The target is an HTH LytTR-type domain-containing protein from Paenibacillus.

Target sequence: MRVLREDGSGYELDDDEIVFFTTHNNVISVHTRTERYIVPTTLDQLSKAYQDLSFDKVDRSYSVRIDRIEGYHAVRKAVYFEEETTDNTKYAPVSEPNMKKVLKHLEQKKDQP

Starting minibinder sequence: QPPLLPETLREVVAAASPATTAWLREGLREGDVSARNRRAIRAMLAGIEANRDTYERIRRRLQ

Predicted structure:
Amino acid sequence: MRVLREDGSGYELDDDEIVFFTTHNNVISVHTRTERYIVPTTLDQLSKAYQDLSFDKVDRSYSVRIDRIEGYHAVRKAVYFEEETTDNTKYAPVSEPNMKKVLKHLEQKKDQP
Amino acid sequence: QPPLLPETLREVVAAASPATTAWLREGLREGDVSARNRRAIRAMLAGIEANRDTYERIRRRLQ
Repeated sequence: MRVLREDGSGYELDDDEIVFFTTHNNVISVHTRTERYIVPTTLDQLSKAYQDLSFDKVDRSYSVRIDRIEGYHAVRKAVYFEEETTDNTKYAPVSEPNMKKVLKHLEQKKDQP
Repeated sequence: QPPLLPETLREVVAAASPATTAWLREGLREGDVSARNRRAIRAMLAGIEANRDTYERIRRRLQ
């Protein structure tokens, strides 16, 4: 994906590194596990463009890559994308209407051999 | 909509820059860009166009 760094410089991000999108007032933040980049679009337009990578909206402002979710943090009410969490771990919040589908996905993943 | 943070204002200005638009359009002309990445570029160009008045208002506030 063609993205911008925080300083406005261009970067060609590998799609496989992307774990979630966020939106703030007409700008999308594209998140990897460690980095944040910017694109000028809407959450709906970007999620539609990336439909083949299993993005799903779990909050008004968050679209997550469902197949990259590693777990759910009950106190934060948020998903994470790393097997072992640290102080630098990124979280994507899950709104109440989306909670059941997220937890169901994690139960199904846990049951896989 | 949530209130704009100062960092978000700078990011919006960078995203709306003519250099960004030119670079995105170059991506549409490149033969090795995937269909997914082409869809994303078109979404970004549409987003810039749809938000032109908002980006212009933000740019004026920073001058």

All structures and effects on binding are computed, reflecting a model's judgement of the interface rather than any measurement.

The first mutant has valine in place of binder Ala15, a first-helix residue resting on target Pro40. The binder is now predicted to bind more readily, and this becomes the working design. Valine reaches target Val27, Ile38 and Val39 as well, probably burying more of this hydrophobic patch.

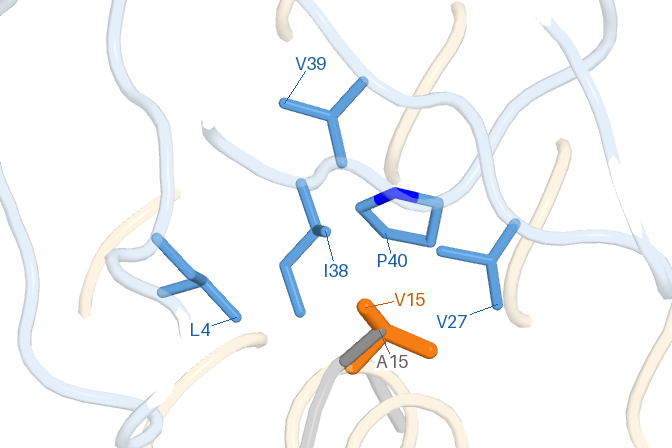
Valine (orange) in place of binder Ala15 (gray), beside target Val27, Ile38, Val39 and Pro40 (blue). In every panel, a dashed line is a polar contact in that particular model; the text follows the consensus of the predictions, so the two can differ.

The next mutant has leucine in place of Val12, glutamine in place of Arg36, aspartate in place of Asn37 and arginine in place of Ala40. Val12 only grazes the target. In the second helix, Arg36 forms salt bridges with target Asp15 and Asp52, Asn37 hydrogen-bonds to target Met1, Asp15 and Tyr50, and Ala40 lies against that tyrosine. This binder is predicted to stick far worse than the working design. No reliable pose emerges; removing a positive charge and adding a negative one near target Asp15 may contribute.

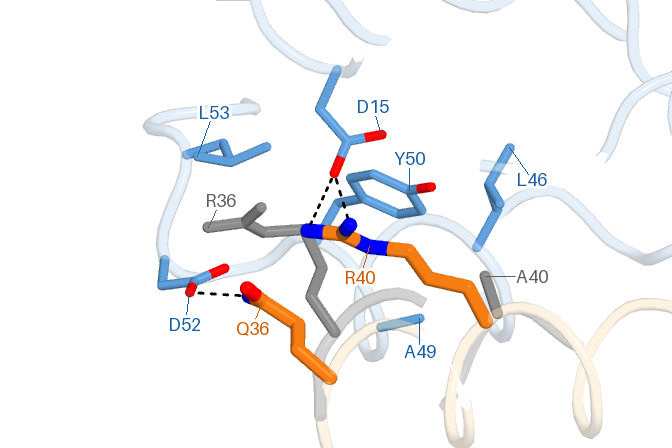
Glutamine and arginine in place of binder Arg36 and Ala40, with target Asp15, Tyr50 and Asp52.

Another mutant puts aspartate in place of Glu11, alanine in place of both Ser17 and Thr20, and tyrosine in place of Trp23. Ser17 makes no contact, while Glu11 pairs with target Arg36, Thr20 touches target Leu4, and Trp23 covers target Arg2, Gly10 and Tyr11. With these introduced, predicted affinity rises, and all four are carried forward. The pose shifts: Tyr23 hydrogen-bonds to the backbone of target Tyr11 and Glu12, binder Leu9 and Val12 meet target Ile38, and binder Ala16 meets target Gly8. Although Asp11 and Val15 lack steady contacts, the first helix may be better seated overall.

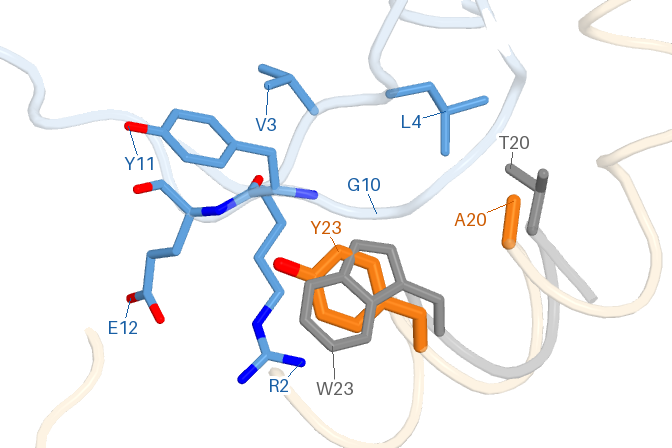
Tyrosine and alanine in place of binder Trp23 and Thr20, with target Arg2, Leu4, Gly10, Tyr11 and Glu12.

Isoleucine in place of both Val12 and Val15 comes with valine in place of Thr21. Of the three, only Val12 has a steady partner, target Ile38. The binder is now expected to bind far less readily. Ile15 gains hydrophobic contacts, but the pose moves, parting binder Leu9 and Ala16 from the target. The added bulk may unseat the helix.

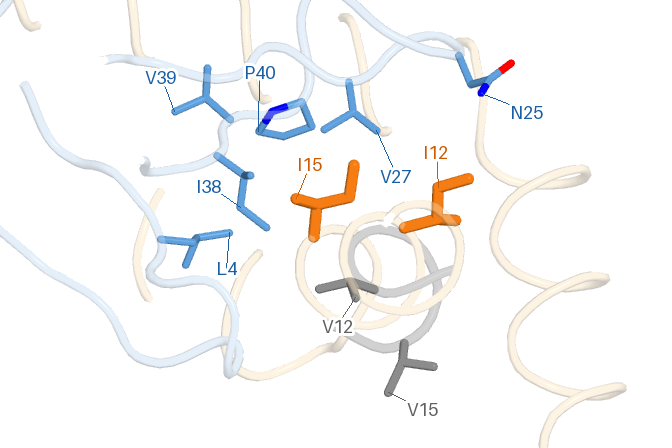
Isoleucine in place of binder Val12 and Val15, superposed near target Leu4, Val27, Ile38 and Pro40.

The following mutant has isoleucine in place of Val12, tryptophan in place of Tyr23, aspartate in place of Glu26 and serine in place of Asn37. The old residues respectively touch target Ile38, cover target Arg2 and Gly10, pair with that arginine, and hydrogen-bond to target Met1, Asp15 and Tyr50. This binder is predicted to stick worse. The pose shifts again, and Asp26 and Ser37, probably too short, lose their predecessors' polar bonds.

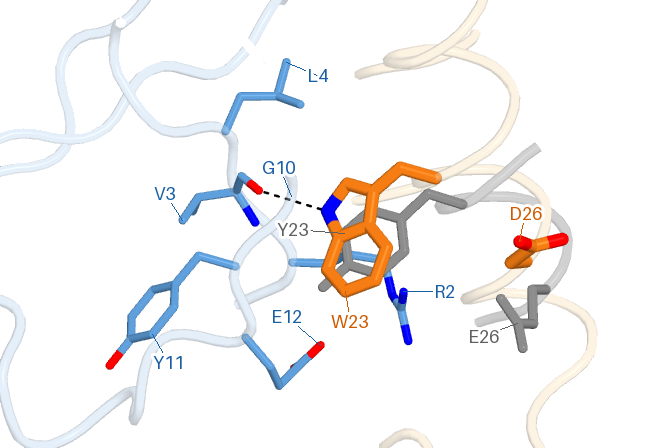
Tryptophan and aspartate in place of binder Tyr23 and Glu26, with target Arg2, Gly10 and Tyr11.

Next come isoleucine in place of Leu4, alanine in place of Leu9, aspartate in place of Ala20 and leucine in place of Ile48. Binder Leu4 is peripheral, whereas Leu9 lies on target Val27 and Ile38, Ala20 on target Leu4, and Ile48 on target Pro40. With these introduced, computed affinity falls sharply. No dependable pose remains; a charge against target Leu4 is one plausible cause.

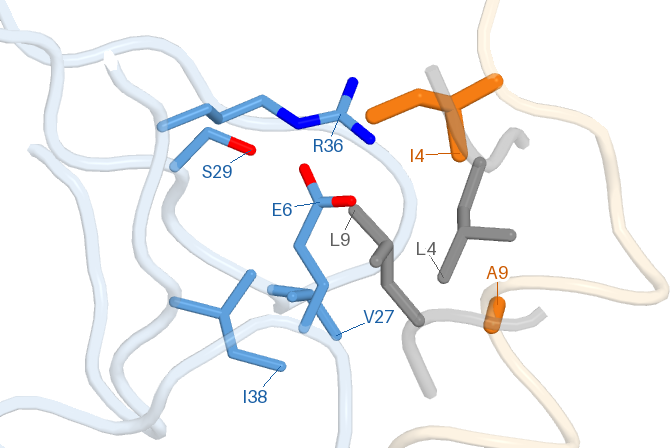
Alanine and isoleucine in place of binder Leu9 and Leu4, superposed near target Glu6, Val27, Arg36 and Ile38.

Phenylalanine in place of Tyr23 removes the hydroxyl from a residue bonded to the backbone of target Tyr11 and Glu12. The binder is predicted to bind about as before, and tyrosine stays. Those hydrogen bonds disappear, but the ring covers target Arg2, Gly10 and Tyr11, suggesting that packing matters more.

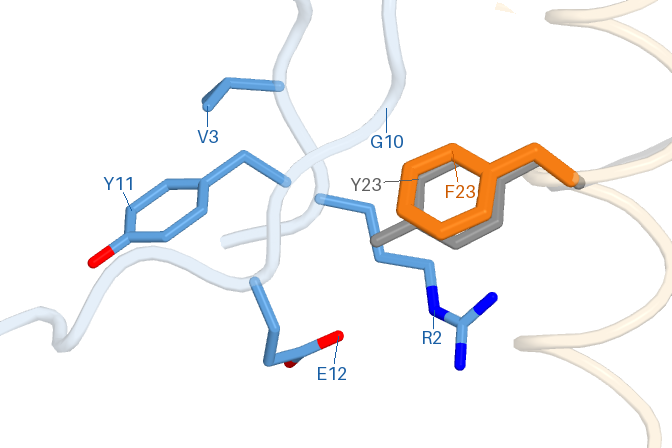
Phenylalanine in place of binder Tyr23, with target Arg2, Gly10, Tyr11 and Glu12.

Isoleucine in place of Val12, which contacts target Ile38, is then tried alone. The binder bearing it is predicted to stick far worse. Ile12 merely brushes target Asn25 and Val27, while binder Leu9 and Ala16 lose their contacts with target Ile38 and Gly8. In this sequence, one extra carbon appears enough to displace the helix.

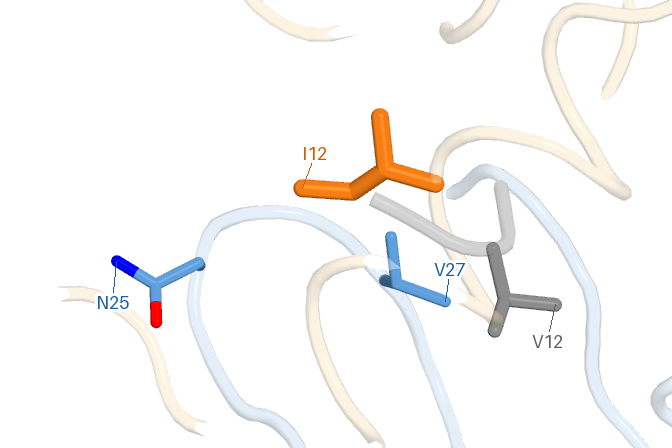
Isoleucine in place of binder Val12, superposed near target Asn25 and Val27.

Another single substitution puts valine in place of Ala16, which sits against target Gly8. With it introduced, modelled affinity drops steeply. Val16 finds no partner, and the shifted pose draws binder Leu9 and Val12 off target Ile38. A branched side chain probably prevents close approach to the glycine.

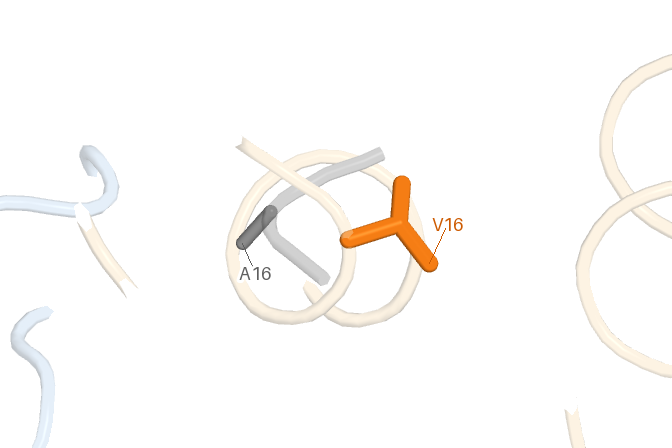
Valine in place of binder Ala16, superposed, with no target residue near enough to draw.

The next mutant has arginine in place of Leu9, lysine in place of Ala16 and leucine in place of Arg36. These positions touch, respectively, the target's Val27 and Ile38, its Gly8, and its Asp15 and Asp52. The binder is now predicted to bind much less readily. Arg9 pairs with target Glu6 but approaches the like-charged target Arg36, and Lys16 still touches the glycine. Leu36 keeps contact with target Tyr50 and Leu53 but cannot form salt bridges, a likely cost.

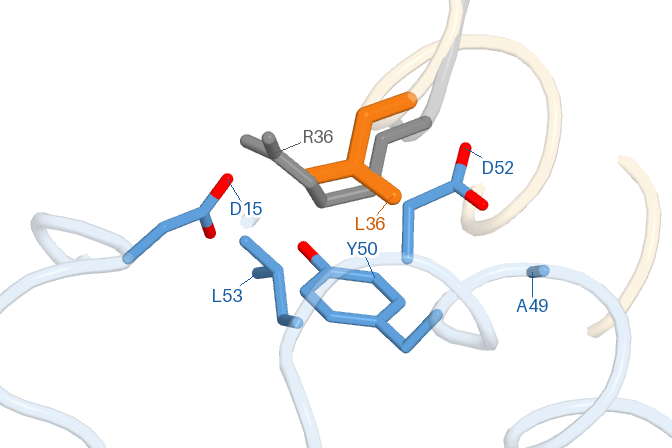
Leucine in place of binder Arg36, with target Asp15, Tyr50, Asp52 and Leu53.

Aspartate in place of both Leu4 and Leu9 is combined with valine in place of Asn37. Binder Leu4 scarcely reaches the target, Leu9 touches target Val27 and Ile38, and Asn37 bonds to target Met1, Asp15 and Tyr50. This binder is expected to stick about as well as the working design, which is retained. Asp9 keeps leucine's contacts and adds a salt bridge to target Arg36, perhaps offsetting the hydrogen bonds that Val37 cannot make.

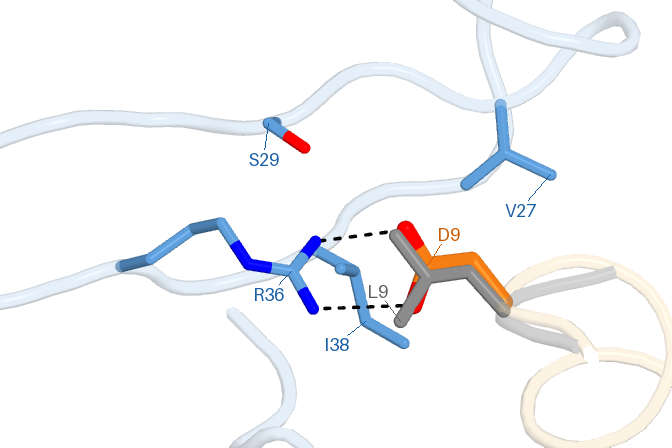
Aspartate in place of binder Leu9, with target Val27, Arg36 and Ile38.

Glutamate in place of Arg25 reverses a first-helix charge that has no target partner. With it introduced, predicted affinity holds steady, and the substitution is set aside. Glutamate makes no contact either, which probably explains the indifference.

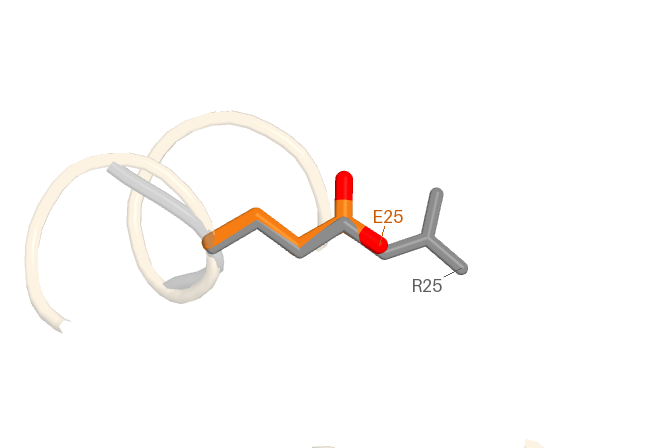
Glutamate in place of binder Arg25, with no target residue near enough to draw.

A further mutant has phenylalanine in place of Pro3, lysine in place of Ala16 and histidine in place of Arg36. Pro3 is free, Ala16 touches target Gly8, and Arg36 bridges target Asp15 and Asp52. The binder is now predicted to bind far less readily. His36 offers only a hydrogen bond to target Asp15 instead of the salt bridges, and binder Ala20 and Tyr23 lose contacts. Lys16 has again accompanied the loss of arginine, so their effects cannot be separated.

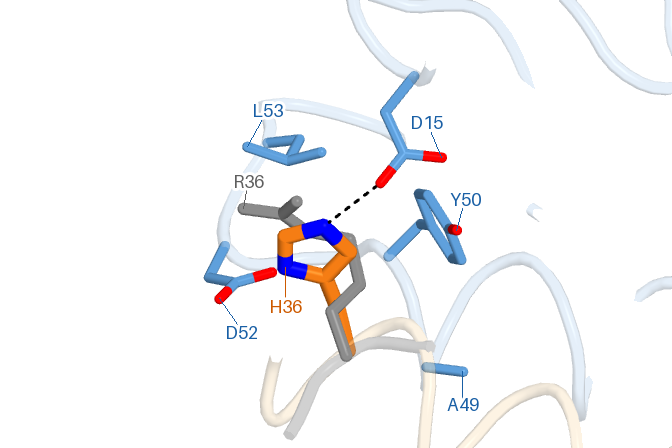
Histidine in place of binder Arg36, with target Asp15, Tyr50, Asp52 and Leu53.

Alanine in place of Tyr23 removes the ring lying over target Arg2 and Gly10. The binder bearing it is predicted to stick far worse. Only its backbone hydrogen bond to target Arg2 survives, and the pose shifts. Since phenylalanine is tolerated, the aromatic ring appears to anchor this helix.

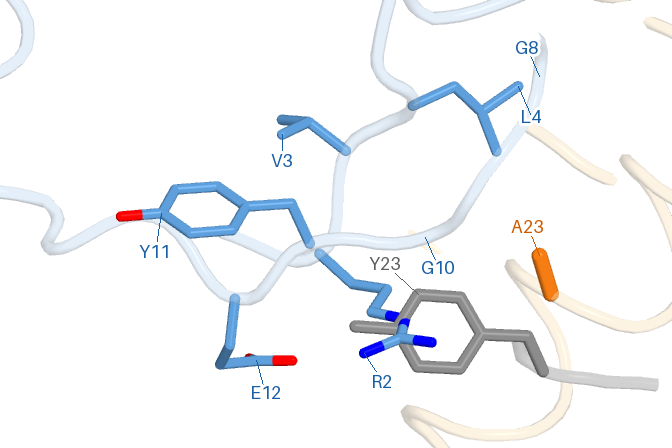
Alanine in place of binder Tyr23, with target Arg2, Gly10, Tyr11 and Glu12.

Glutamine in place of Met44 alters a second-helix residue touching target Met1, Val39, Pro40 and Thr41. With it introduced, computed affinity is essentially unchanged, and methionine stays. The similarly long glutamine keeps most of this packing and hydrogen-bonds to the backbone of target Arg2, perhaps compensating for its polarity.

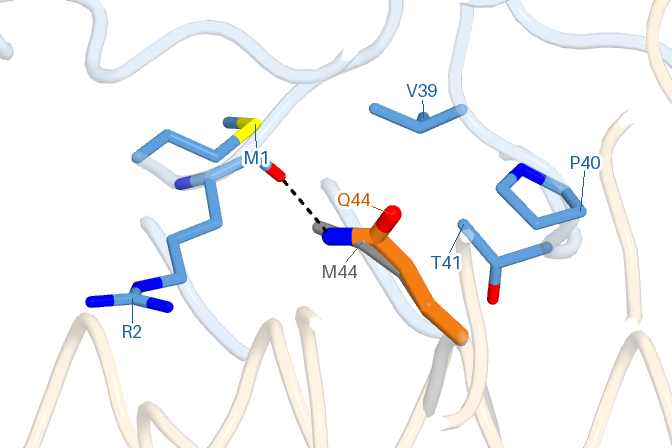
Glutamine in place of binder Met44, with target Met1, Arg2, Val39, Pro40 and Thr41.

Another mutant has aspartate in place of Gly27, methionine in place of Asn37 and phenylalanine in place of Gly47. The glycines skim target Arg2 and Pro40 respectively, while Asn37 bonds to target Met1, Asp15 and Tyr50. The binder is now expected to bind much less readily, and no credible pose is found. Because a mutant with Val37 fares well enough, crowding seems likelier than lost hydrogen bonds alone.

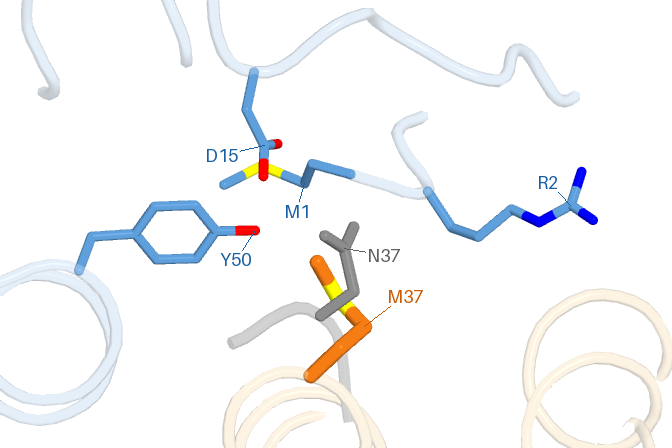
Methionine in place of binder Asn37, with target Met1, Arg2, Asp15 and Tyr50.

Lysine in place of Glu7 reverses another charge without a target partner. This binder is predicted to stick as well as the working design, which stands. Lysine also stays clear of the target, so its charge probably matters little.

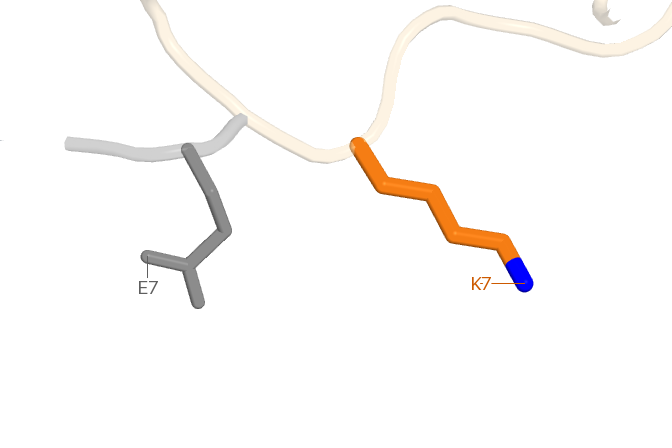
Lysine in place of binder Glu7, superposed, with no target residue near enough to draw.

Serine in place of Leu5 then joins isoleucine in place of Val12 and glutamate in place of Arg25. Only Val12 contacts the target, at Ile38. With these introduced, predicted affinity rises, and all three are kept. This time the pose holds: Ile12 touches target Glu6 and Ile38, binder Gln1 and Pro2 engage target Arg36, and binder Leu9 reaches target His24. Ser5 may let the N-terminal loop rearrange to accommodate isoleucine, but it is never tested alone, and neither it nor Glu25 touches the target.

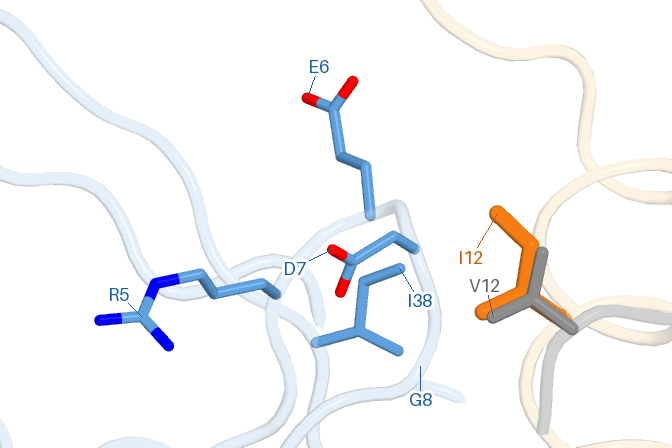
Isoleucine in place of binder Val12, with target Glu6, Gly8 and Ile38.

This mutant is the best design overall, with a confidently modelled interface and far better predicted binding than the start. It carries Ser5, Asp11, Ile12, Val15, Ala17, Ala20, Tyr23 and Glu25.

Final sequence: QPPLSPETLRDIVAVAAPAATAYLEEGLREGDVSARNRRAIRAMLAGIEANRDTYERIRRRLQ

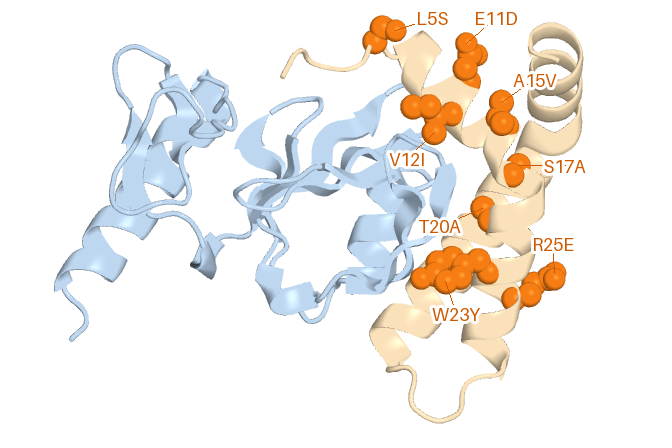
The final complex, with the target pale blue, the binder pale orange and side chains differing from the start as orange spheres.

Against this target, the predictions favor a first helix with an aromatic ring at position 23 over target Arg2 and Gly10, and alanines at 16 and 20 against target Gly8 and Leu4. Positions 9 and 12 meet target Ile38: the former can be leucine or, in one combination, aspartate, while the latter takes valine, or isoleucine only in the company of Ser5 and Glu25. Valine is preferred to alanine at 15, at least in the starting pose.

In the second helix, the predictions favor keeping arginine at 36 for target Asp15 and Asp52, though it is never replaced alone, and methionine or glutamine at 44 over target Val39 and Pro40. Binder Glu30 and Arg39, which pair with target Arg2 and Asp52, remain untested, while charge at 7 and 25 appears unimportant by itself. The clearest things to avoid are losing the ring at 23, placing valine at 16 and enlarging position 12 in isolation. Charge at 20 and bulk at 27, 40 or 47 are also suspect, although that evidence comes only from combined substitutions.